Biochemist: The target is a T9SS type A sorting domain-containing protein from Flavobacteriales: MKKLLLSSFLLASTLIFAQTKHTVIIENFSFTPANLLISQGDTVVFDNVQGFHSIDGSQSTYPLNPEGFSNANASAPWTFTHVFNTAGDYDYRCGVHTGSMFGTITVNTSTSVKETTSLSSNSYPNPTTGVIYLSKNKTYTQIEVLNNIGKVVLTKNFPQGNIDVTKLATGTYFMRLYTKEGSTTEKIIVQ

The starting design is a 65-residue minibinder: MLTKEEILKKEENKTMKREDKLSKIYEKLAKEGKLSSEIADKIIKEIDSIIKDYFKFVKFVEENL

Computed backbone of the complex, before any changes:
Amino acid sequence: MKKLLLSSFLLASTLIFAQTKHTVIIENFSFTPANLLISQGDTVVFDNVQGFHSIDGSQSTYPLNPEGFSNANASAPWTFTHVFNTAGDYDYRCGVHTGSMFGTITVNTSTSVKETTSLSSNSYPNPTTGVIYLSKNKTYTQIEVLNNIGKVVLTKNFPQGNIDVTKLATGTYFMRLYTKEGSTTEKIIVQ
Amino acid sequence: MLTKEEILKKEENKTMKREDKLSKIYEKLAKEGKLSSEIADKIIKEIDSIIKDYFKFVKFVEENL
């Protein structure tokens, strides 16, 4: 009797998170966006298109930053790239305009499970029993709620802090949140 | 008669010219290896002061004119 040796090459499934590049435009006298939300392992490209600037996110200036990042003062054009491998909240400023140009980067953990209670969520509670509250630190231009086949079942323009979903059936939905800078999508559970 | 927008643009242009003189001195000294940390700090403090004054002016105009 010939034994069939099944060599199963068990390829360990490494969860490969696609790195996302985020651009912060530097000009006189602002960072755009000034407040950025990214995932752990994402890259930020600071793109100086106008003026004499630098990025100062050093731990000497901001001791609570999980890691330091900085470059030299220089006139446009230049780019400065940093990969944020440590989750947490980062403050930075322009190293030239130290009293007037500020920014933040929030680095969320890159877990394979998206949970609104453990991630930087723009809305709560999740699950909800009928009302969803929006984060006060952003100005939304529109909210859409999509069902599991991608059909928009609720739209609210210029929401004022909450969304009433009491008329939606129990289930999983996707909420698309629009700002002037773009959109994000969050999974919500209606109970 | 100057509009609010014309007033702000004139002040912005003046402010950018003042900063540009200092940033050019900074970069020239850096290129020549003559930019001490003391001189760099003094130049950066002066630029920062110029920009703070500009933002105070912008705020005044936006709130009162």
């Amino acid at each position: 009797m010939k034994k069939l040796l099944l060599s199963s090459f068990l390829l360990a499934s490494t969860l490969i998170f696609a790195q996302t590049k985020h651009t912060v435009i530097i000009e006189n006298f602002s960072f755009t966006p000034a407040n950025l939300l990214i995932s752990q392992g994402d890259t930020v490209v600071f793109d100086n298109v106008q003026g004499f600037h630098s990025i100062d996110g050093s731990q000497s200036t901001y001791p609570l930053n999980p890691e330091g990042f900085s470059n030299a003062n220089a006139s446009a054009p230049w780019t400065f790239t940093h990969v944020f491998n440590t989750a947490g909240d980062y403050d930075y400023r322009c190293g030239v305009h130290t009293g007037s140009m500020f920014g933040t980067i929030t680095v969320n953990t890159s877990t394979s499970v998206k949970e609104t209670t453990s991630l930087s969520s723009n809305s709560y509670p999740n699950p909800t029993t009928g009302v969803i509250y929006l984060s006060k630190n952003k100005t939304y231009t529109q909210i859409e709620v999509l069902n599991n086949i991608g059909k928009v079942v609720l739209t609210k323009n210029f929401p004022q802090g909450n969304i009433d979903v009491t008329k939606l059936a129990t289930g999983t939905y996707f909420m698309r949140l629009y700002t002037k800078e773009g959109s994000t999508t969050e999974k919500i559970i209606v109970q | 008669m100057l509009t609010k927008e014309e007033i702000l643009k004139k002040e912005e242009n003046k402010t950018m010219k003042r900063e540009d003189k200092l940033s050019k001195i900074y970069e020239k000294l850096a290129k020549e290896g003559k930019l001490s940390s003391e001189i760099a700090d003094k130049i950066i403090k002066e630029i920062d002061s110029i920009i703070k004054d500009y933002f105070k002016f912008v705020k005044f105009v936006e709130e009162n004119l």

How does it sit?

Structural biologist: Two helices lie against the target's loops. The first meets target Phe29, Phe52, Asn73, Ser75 and His97; the second shares both phenylalanines and covers target Val96 through Ser100. All structures and binding outcomes here are predictions, with no measurements behind them.

Biochemist: Binder Glu19 hydrogen-bonds to target His97, and Ile51 rests against target Phe29 and His97. How does a mutant with glutamate 19 to methionine and isoleucine 51 to glutamate rank against the start?

Structural biologist: Far below it in predicted binding. Met19 trades target His97 for Phe29. Glu51 adds a hydrogen bond to target Ser100, but binder Asp48 loses its bonds to the target's Thr98 side chain and Gly99 backbone. Lost bonds and a charge in a greasy site may both hurt.

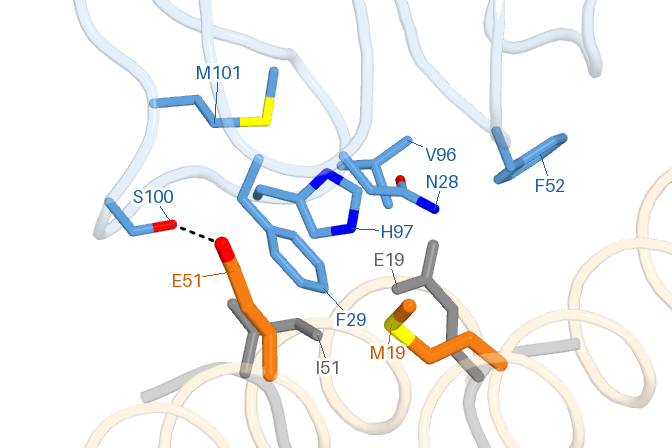
Glutamate 19 to methionine and isoleucine 51 to glutamate near target Phe29 and His97, with old side chains gray, new ones orange and target residues blue. The close-ups each come from a single predicted structure, whose polar contacts are dashed; the text follows the consensus of the predictions, so the two can differ.

Biochemist: Binder Ile47 touches target Phe52 and Val96, while Ala30 and Lys42 make no lasting contact. Do glutamate 19 to aspartate, alanine 30 to glutamate, lysine 42 to alanine and isoleucine 47 to phenylalanine make the binder stickier?

Structural biologist: Yes, it is predicted to be stickier and becomes the current lead. Asp19 keeps the bond to target His97 and, like binder Thr15, now touches target Phe29. Phe47 adds target His97, while positions 30 and 42 stay uninvolved. Fuller packing may explain the gain, though no mutation is isolated.

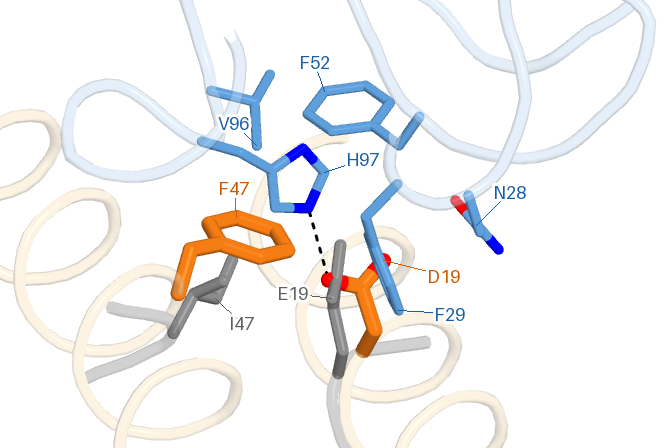
Glutamate 19 to aspartate and isoleucine 47 to phenylalanine near target Phe29, Phe52 and His97, with the old binder overlaid on the new pose.

Biochemist: Binder Ser23 and Tyr26 touch target Phe52, Tyr26 bonds to target Asn73, and Ile44 meets target Val96 and Thr98. Does combining aspartate 19 to serine, serine 23 to asparagine, tyrosine 26 to tryptophan and isoleucine 44 to valine outperform the current lead?

Structural biologist: No, it is predicted to underperform badly, with no reliable placement. Losing the bonds to target His97 and Asn73 is one possible cause.

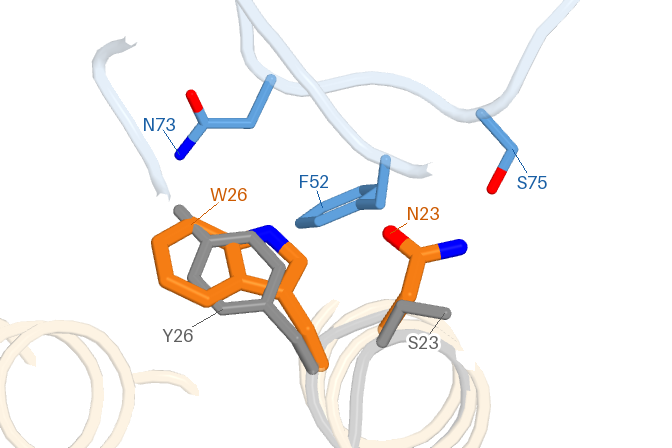
Tyrosine 26 to tryptophan and serine 23 to asparagine, overlaid on the earlier pose near target Phe52 and Asn73.

Biochemist: Binder Ile51 now touches target Phe29, His97 and Ser100. How does binding shift with isoleucine 51 to leucine?

Structural biologist: It is expected to strengthen, and this becomes the current lead. Leu51 has the same partners, so the contacts don't explain it. Leucine may fit better or favor the helix.

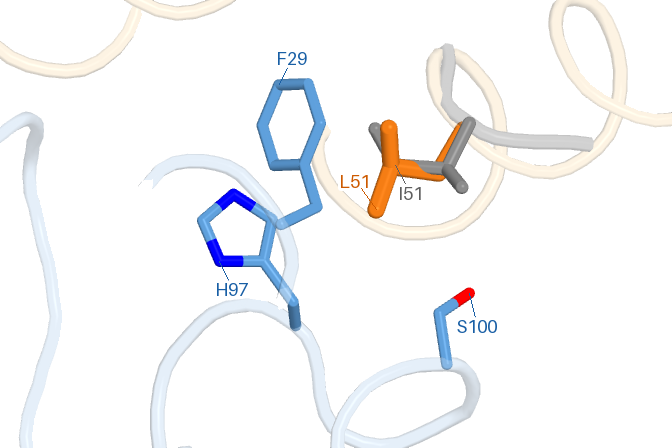
Isoleucine 51 to leucine beside target Phe29, His97 and Ser100.

Biochemist: Binder Asp48 bonds to target Thr98 and Gly99, and Phe47 spans target Phe52, Val96 and His97. What do serine 23 to aspartate, isoleucine 44 to proline, phenylalanine 47 to leucine and aspartate 48 to asparagine do to the interaction?

Structural biologist: They loosen it greatly in the prediction, leaving no trustworthy pose. Proline may disrupt the second helix, but any of the four could contribute.

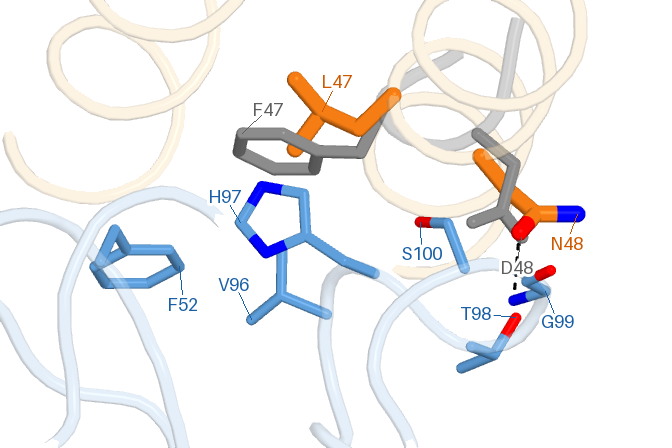
Aspartate 48 to asparagine and phenylalanine 47 to leucine near target Phe52, Val96 and Thr98.

Biochemist: Binder Glu27 touches target Phe52 and bonds to target Ser75; Phe55 grazes target Ser100. Where does a mutant with glutamate 27 to alanine, isoleucine 44 to valine, leucine 51 to phenylalanine and phenylalanine 55 to isoleucine rank?

Structural biologist: Far below the current lead in computed binding. Ala27 and Ile55 lose steady contact, Val44 shifts from target Val96 to Thr98, and Phe51 loses target His97. These losses probably add up.

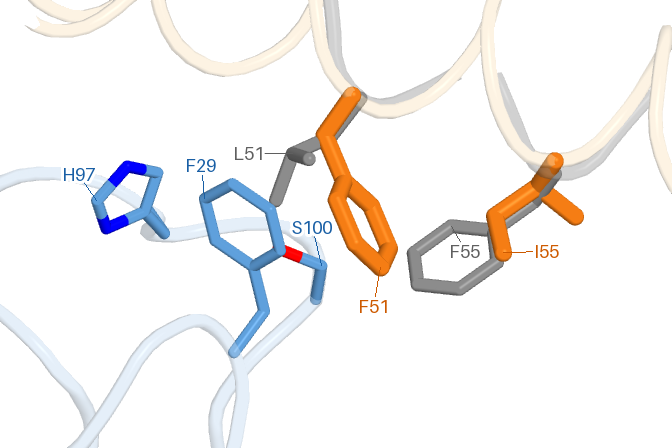
Leucine 51 to phenylalanine and phenylalanine 55 to isoleucine near target Phe29, His97 and Ser100.

Biochemist: Binder Met16 leans on target Phe29. Does methionine 16 to glutamine make the binder stickier?

Structural biologist: No, predicted binding is about the same, so Met16 stays. Gln16 touches target Asn28 and Phe29 and bonds to target Gln50. That bond may only repay the cost of shedding water.

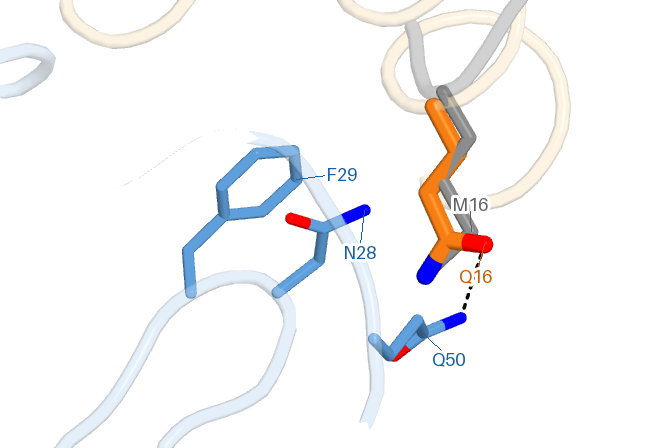
Methionine 16 to glutamine beside target Asn28, Phe29 and Gln50.

Biochemist: Binder Ser23 sits against target Phe52. Does serine 23 to alanine outperform the current lead?

Structural biologist: No, they are predicted to perform alike, and serine stays. Ala23 keeps that contact, suggesting the hydroxyl adds little.

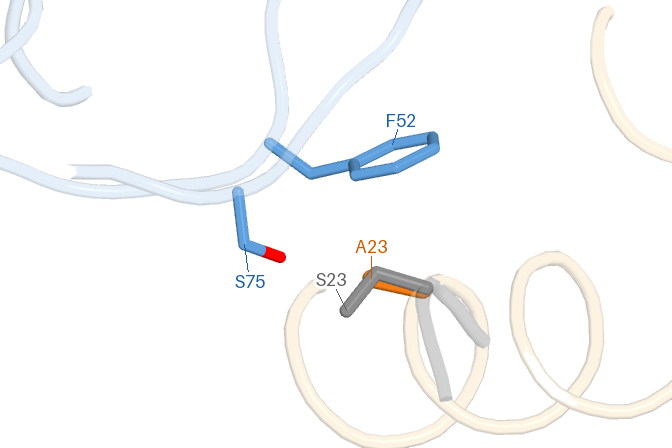
Serine 23 to alanine near target Phe52 and Ser75.

Biochemist: Binder Asp19 touches target Phe29 and bonds to target His97. How does binding shift with aspartate 19 to glycine?

Structural biologist: It is expected to weaken sharply, and no dependable pose emerges. Glycine removes the bonding side chain and may also destabilize the helix.

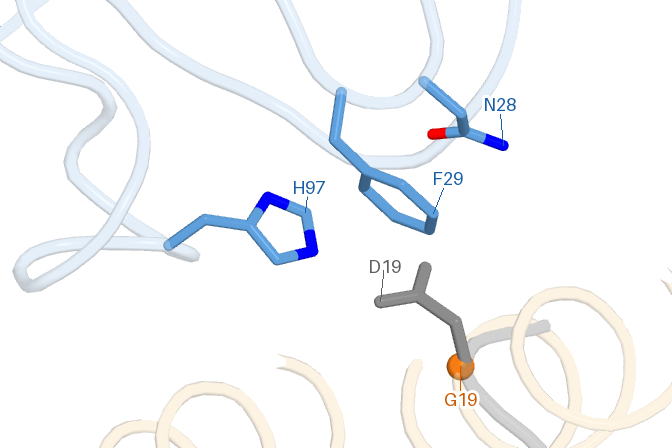
Aspartate 19 to glycine, overlaid on the earlier pose near target Phe29 and His97.

Biochemist: Binder Tyr26, Glu27 and Asp48 all hydrogen-bond to the target's loops. What do tyrosine 26 to leucine, glutamate 27 to tyrosine, aspartate 48 to asparagine and phenylalanine 55 to glutamate do?

Structural biologist: They greatly loosen the modelled interaction, and the binder's position becomes uncertain. Changing three bonding residues together plausibly removes too many anchors.

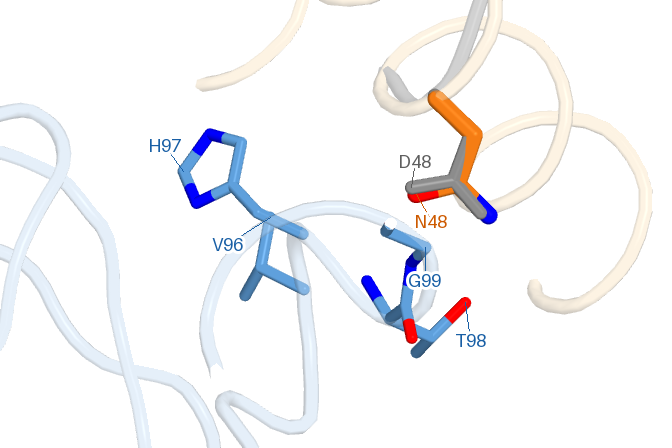
Aspartate 48 to asparagine, overlaid on the earlier pose near target Thr98 and Gly99.

Biochemist: Binder Asp19, Phe47 and Leu51 surround target His97. How does a mutant with aspartate 19 to threonine, tyrosine 26 to alanine, phenylalanine 47 to tyrosine and leucine 51 to tryptophan rank?

Structural biologist: Far below the current lead in the predictions. Without a credible pose, crowding around that histidine and lost hydrogen bonds are only guesses.

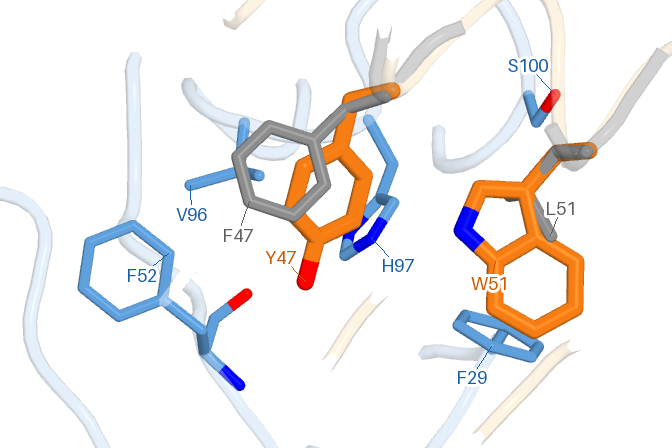
Phenylalanine 47 to tyrosine and leucine 51 to tryptophan, overlaid on the earlier pose near target Phe29, Phe52 and His97.

Biochemist: Binder Glu12 has no steady partner, and Met16 touches target Phe29. Do glutamate 12 to methionine and methionine 16 to glutamine make the binder stickier?

Structural biologist: Yes, that is the prediction, and this mutant becomes the current lead. Met12 reaches target Phe29, while Gln16 keeps touching that ring and bonds to target Asn28 and Gln50. Since Gln16 alone changes little, Met12 probably supplies the gain, by itself or in partnership.

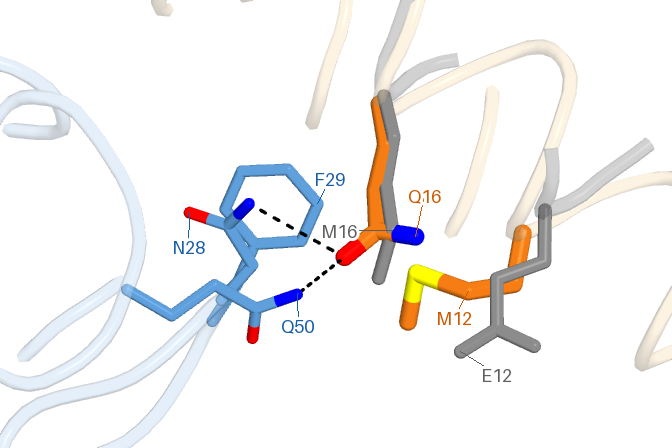
Glutamate 12 to methionine and methionine 16 to glutamine beside target Asn28, Phe29 and Gln50.

Biochemist: Binder Tyr26 lies against target Phe52 and Asn73, bonding to the latter. Does tyrosine 26 to glutamine outperform the current lead?

Structural biologist: No, its computed binding is far worse. Gln26 keeps target Phe52 but loses Asn73. Binder Gln16 also loses its bond to target Asn28, and Asp48 its packing against target Thr98. Tyrosine's ring and reach may steady the wider interface.

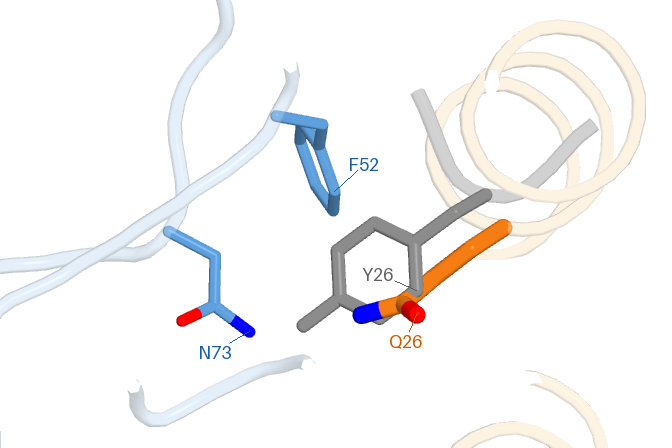
Tyrosine 26 to glutamine beside target Phe52 and Asn73.

Biochemist: Binder Ser23 still touches target Phe52. How does serine 23 to alanine shift binding in this background?

Structural biologist: No real shift is expected, so serine remains. Ala23 meets the same ring, and either small side chain seems to fit.

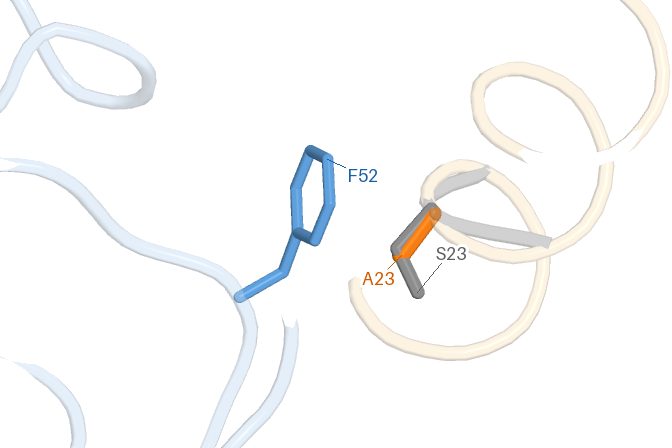
Serine 23 to alanine beside target Phe52, with the old binder overlaid on the new pose.

Biochemist: Binder Lys17 makes no lasting target contact. What does lysine 17 to glutamate do?

Structural biologist: Nothing notable; the predicted interaction holds, and lysine stays. Glu17 also lacks a partner, probably explaining why the charge reversal is tolerated.

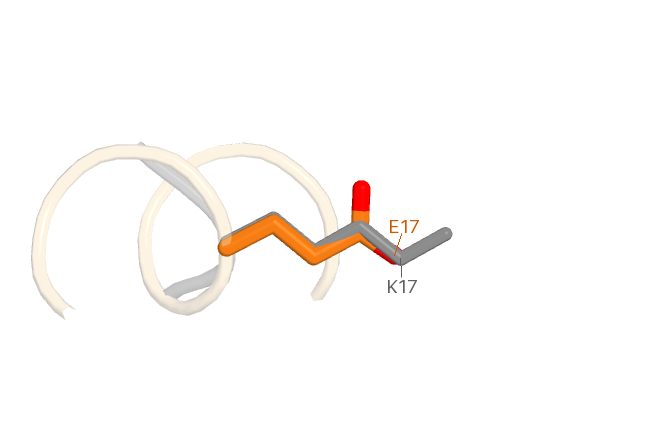
Lysine 17 to glutamate, with no target residue close enough to draw.

Biochemist: Binder Glu46 has no steady contact, while Phe55 rests on target Ser100. Where does glutamate 46 to glutamine with phenylalanine 55 to leucine rank?

Structural biologist: Level with the current lead in predicted binding, so neither is kept. Gln46 stays uninvolved and Leu55 only brushes target Ser100, suggesting that contact matters little.

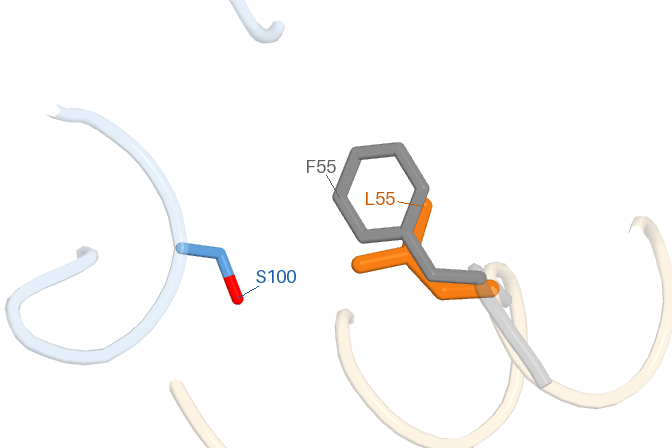
Phenylalanine 55 to leucine beside target Ser100.

Biochemist: Binder Glu27 meets target Phe52 and Ser75, and Leu51 meets target Phe29, His97 and Ser100. Do glutamate 27 to aspartate and leucine 51 to phenylalanine make the binder stickier?

Structural biologist: No, it is predicted to be far less sticky. Asp27 hardly reaches its partners and loses the bond to target Ser75, Phe51 loses target His97, and binder Gln16 loses its bond to target Asn28. Aspartate may be too short and phenylalanine too bulky, but their effects can't be separated.

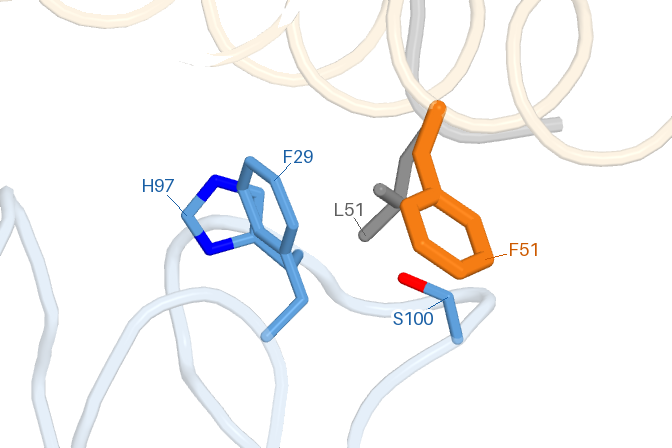
Leucine 51 to phenylalanine near target Phe29, His97 and Ser100.

Biochemist: Which design is best overall?

Structural biologist: This one: MLTKEEILKKEMNKTQKRDDKLSKIYEKLEKEGKLSSEIADAIIKEFDSILKDYFKFVKFVEENL

It carries Met12, Gln16, Asp19, Glu30, Ala42, Phe47 and Leu51. Its predicted binding is far better than the start's, and its interface is modelled with confidence.

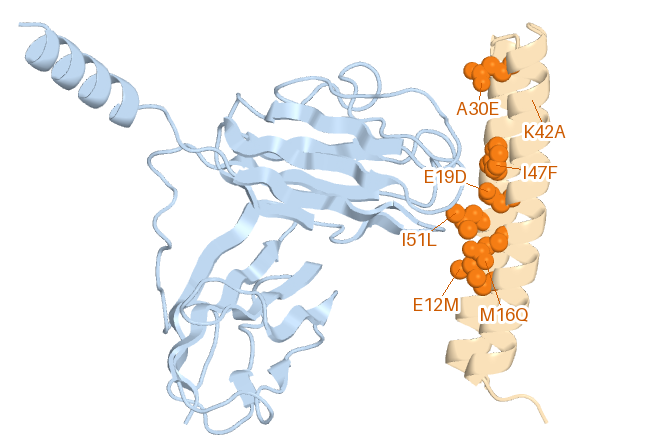
The final complex, with the target pale blue, the binder pale orange and side chains that differ from the start as orange spheres.

Biochemist: So what does this target want from a binder?

Structural biologist: The predictions favor hydrophobic cover for target Phe29, Phe52, Val96 and His97, supplied by binder Met12, Ile44, Phe47 and Leu51. Around that, they favor hydrogen bonds from side chains of suitable reach: Asp19 to target His97, Tyr26 to target Asn73, Glu27 to target Ser75, and Asp48 to target Thr98 and Gly99. Binder Gln16 adds bonds but shows no gain alone. Binder position 23 suits serine or alanine, and positions 17, 46 and 55 tolerate some change.

They disfavor glycine at binder position 19 and glutamine at 26. Proline at 44, a shorter side chain at 27, asparagine at 48, and charged or aromatic residues at 51 also look risky, though that evidence comes only from combined mutations.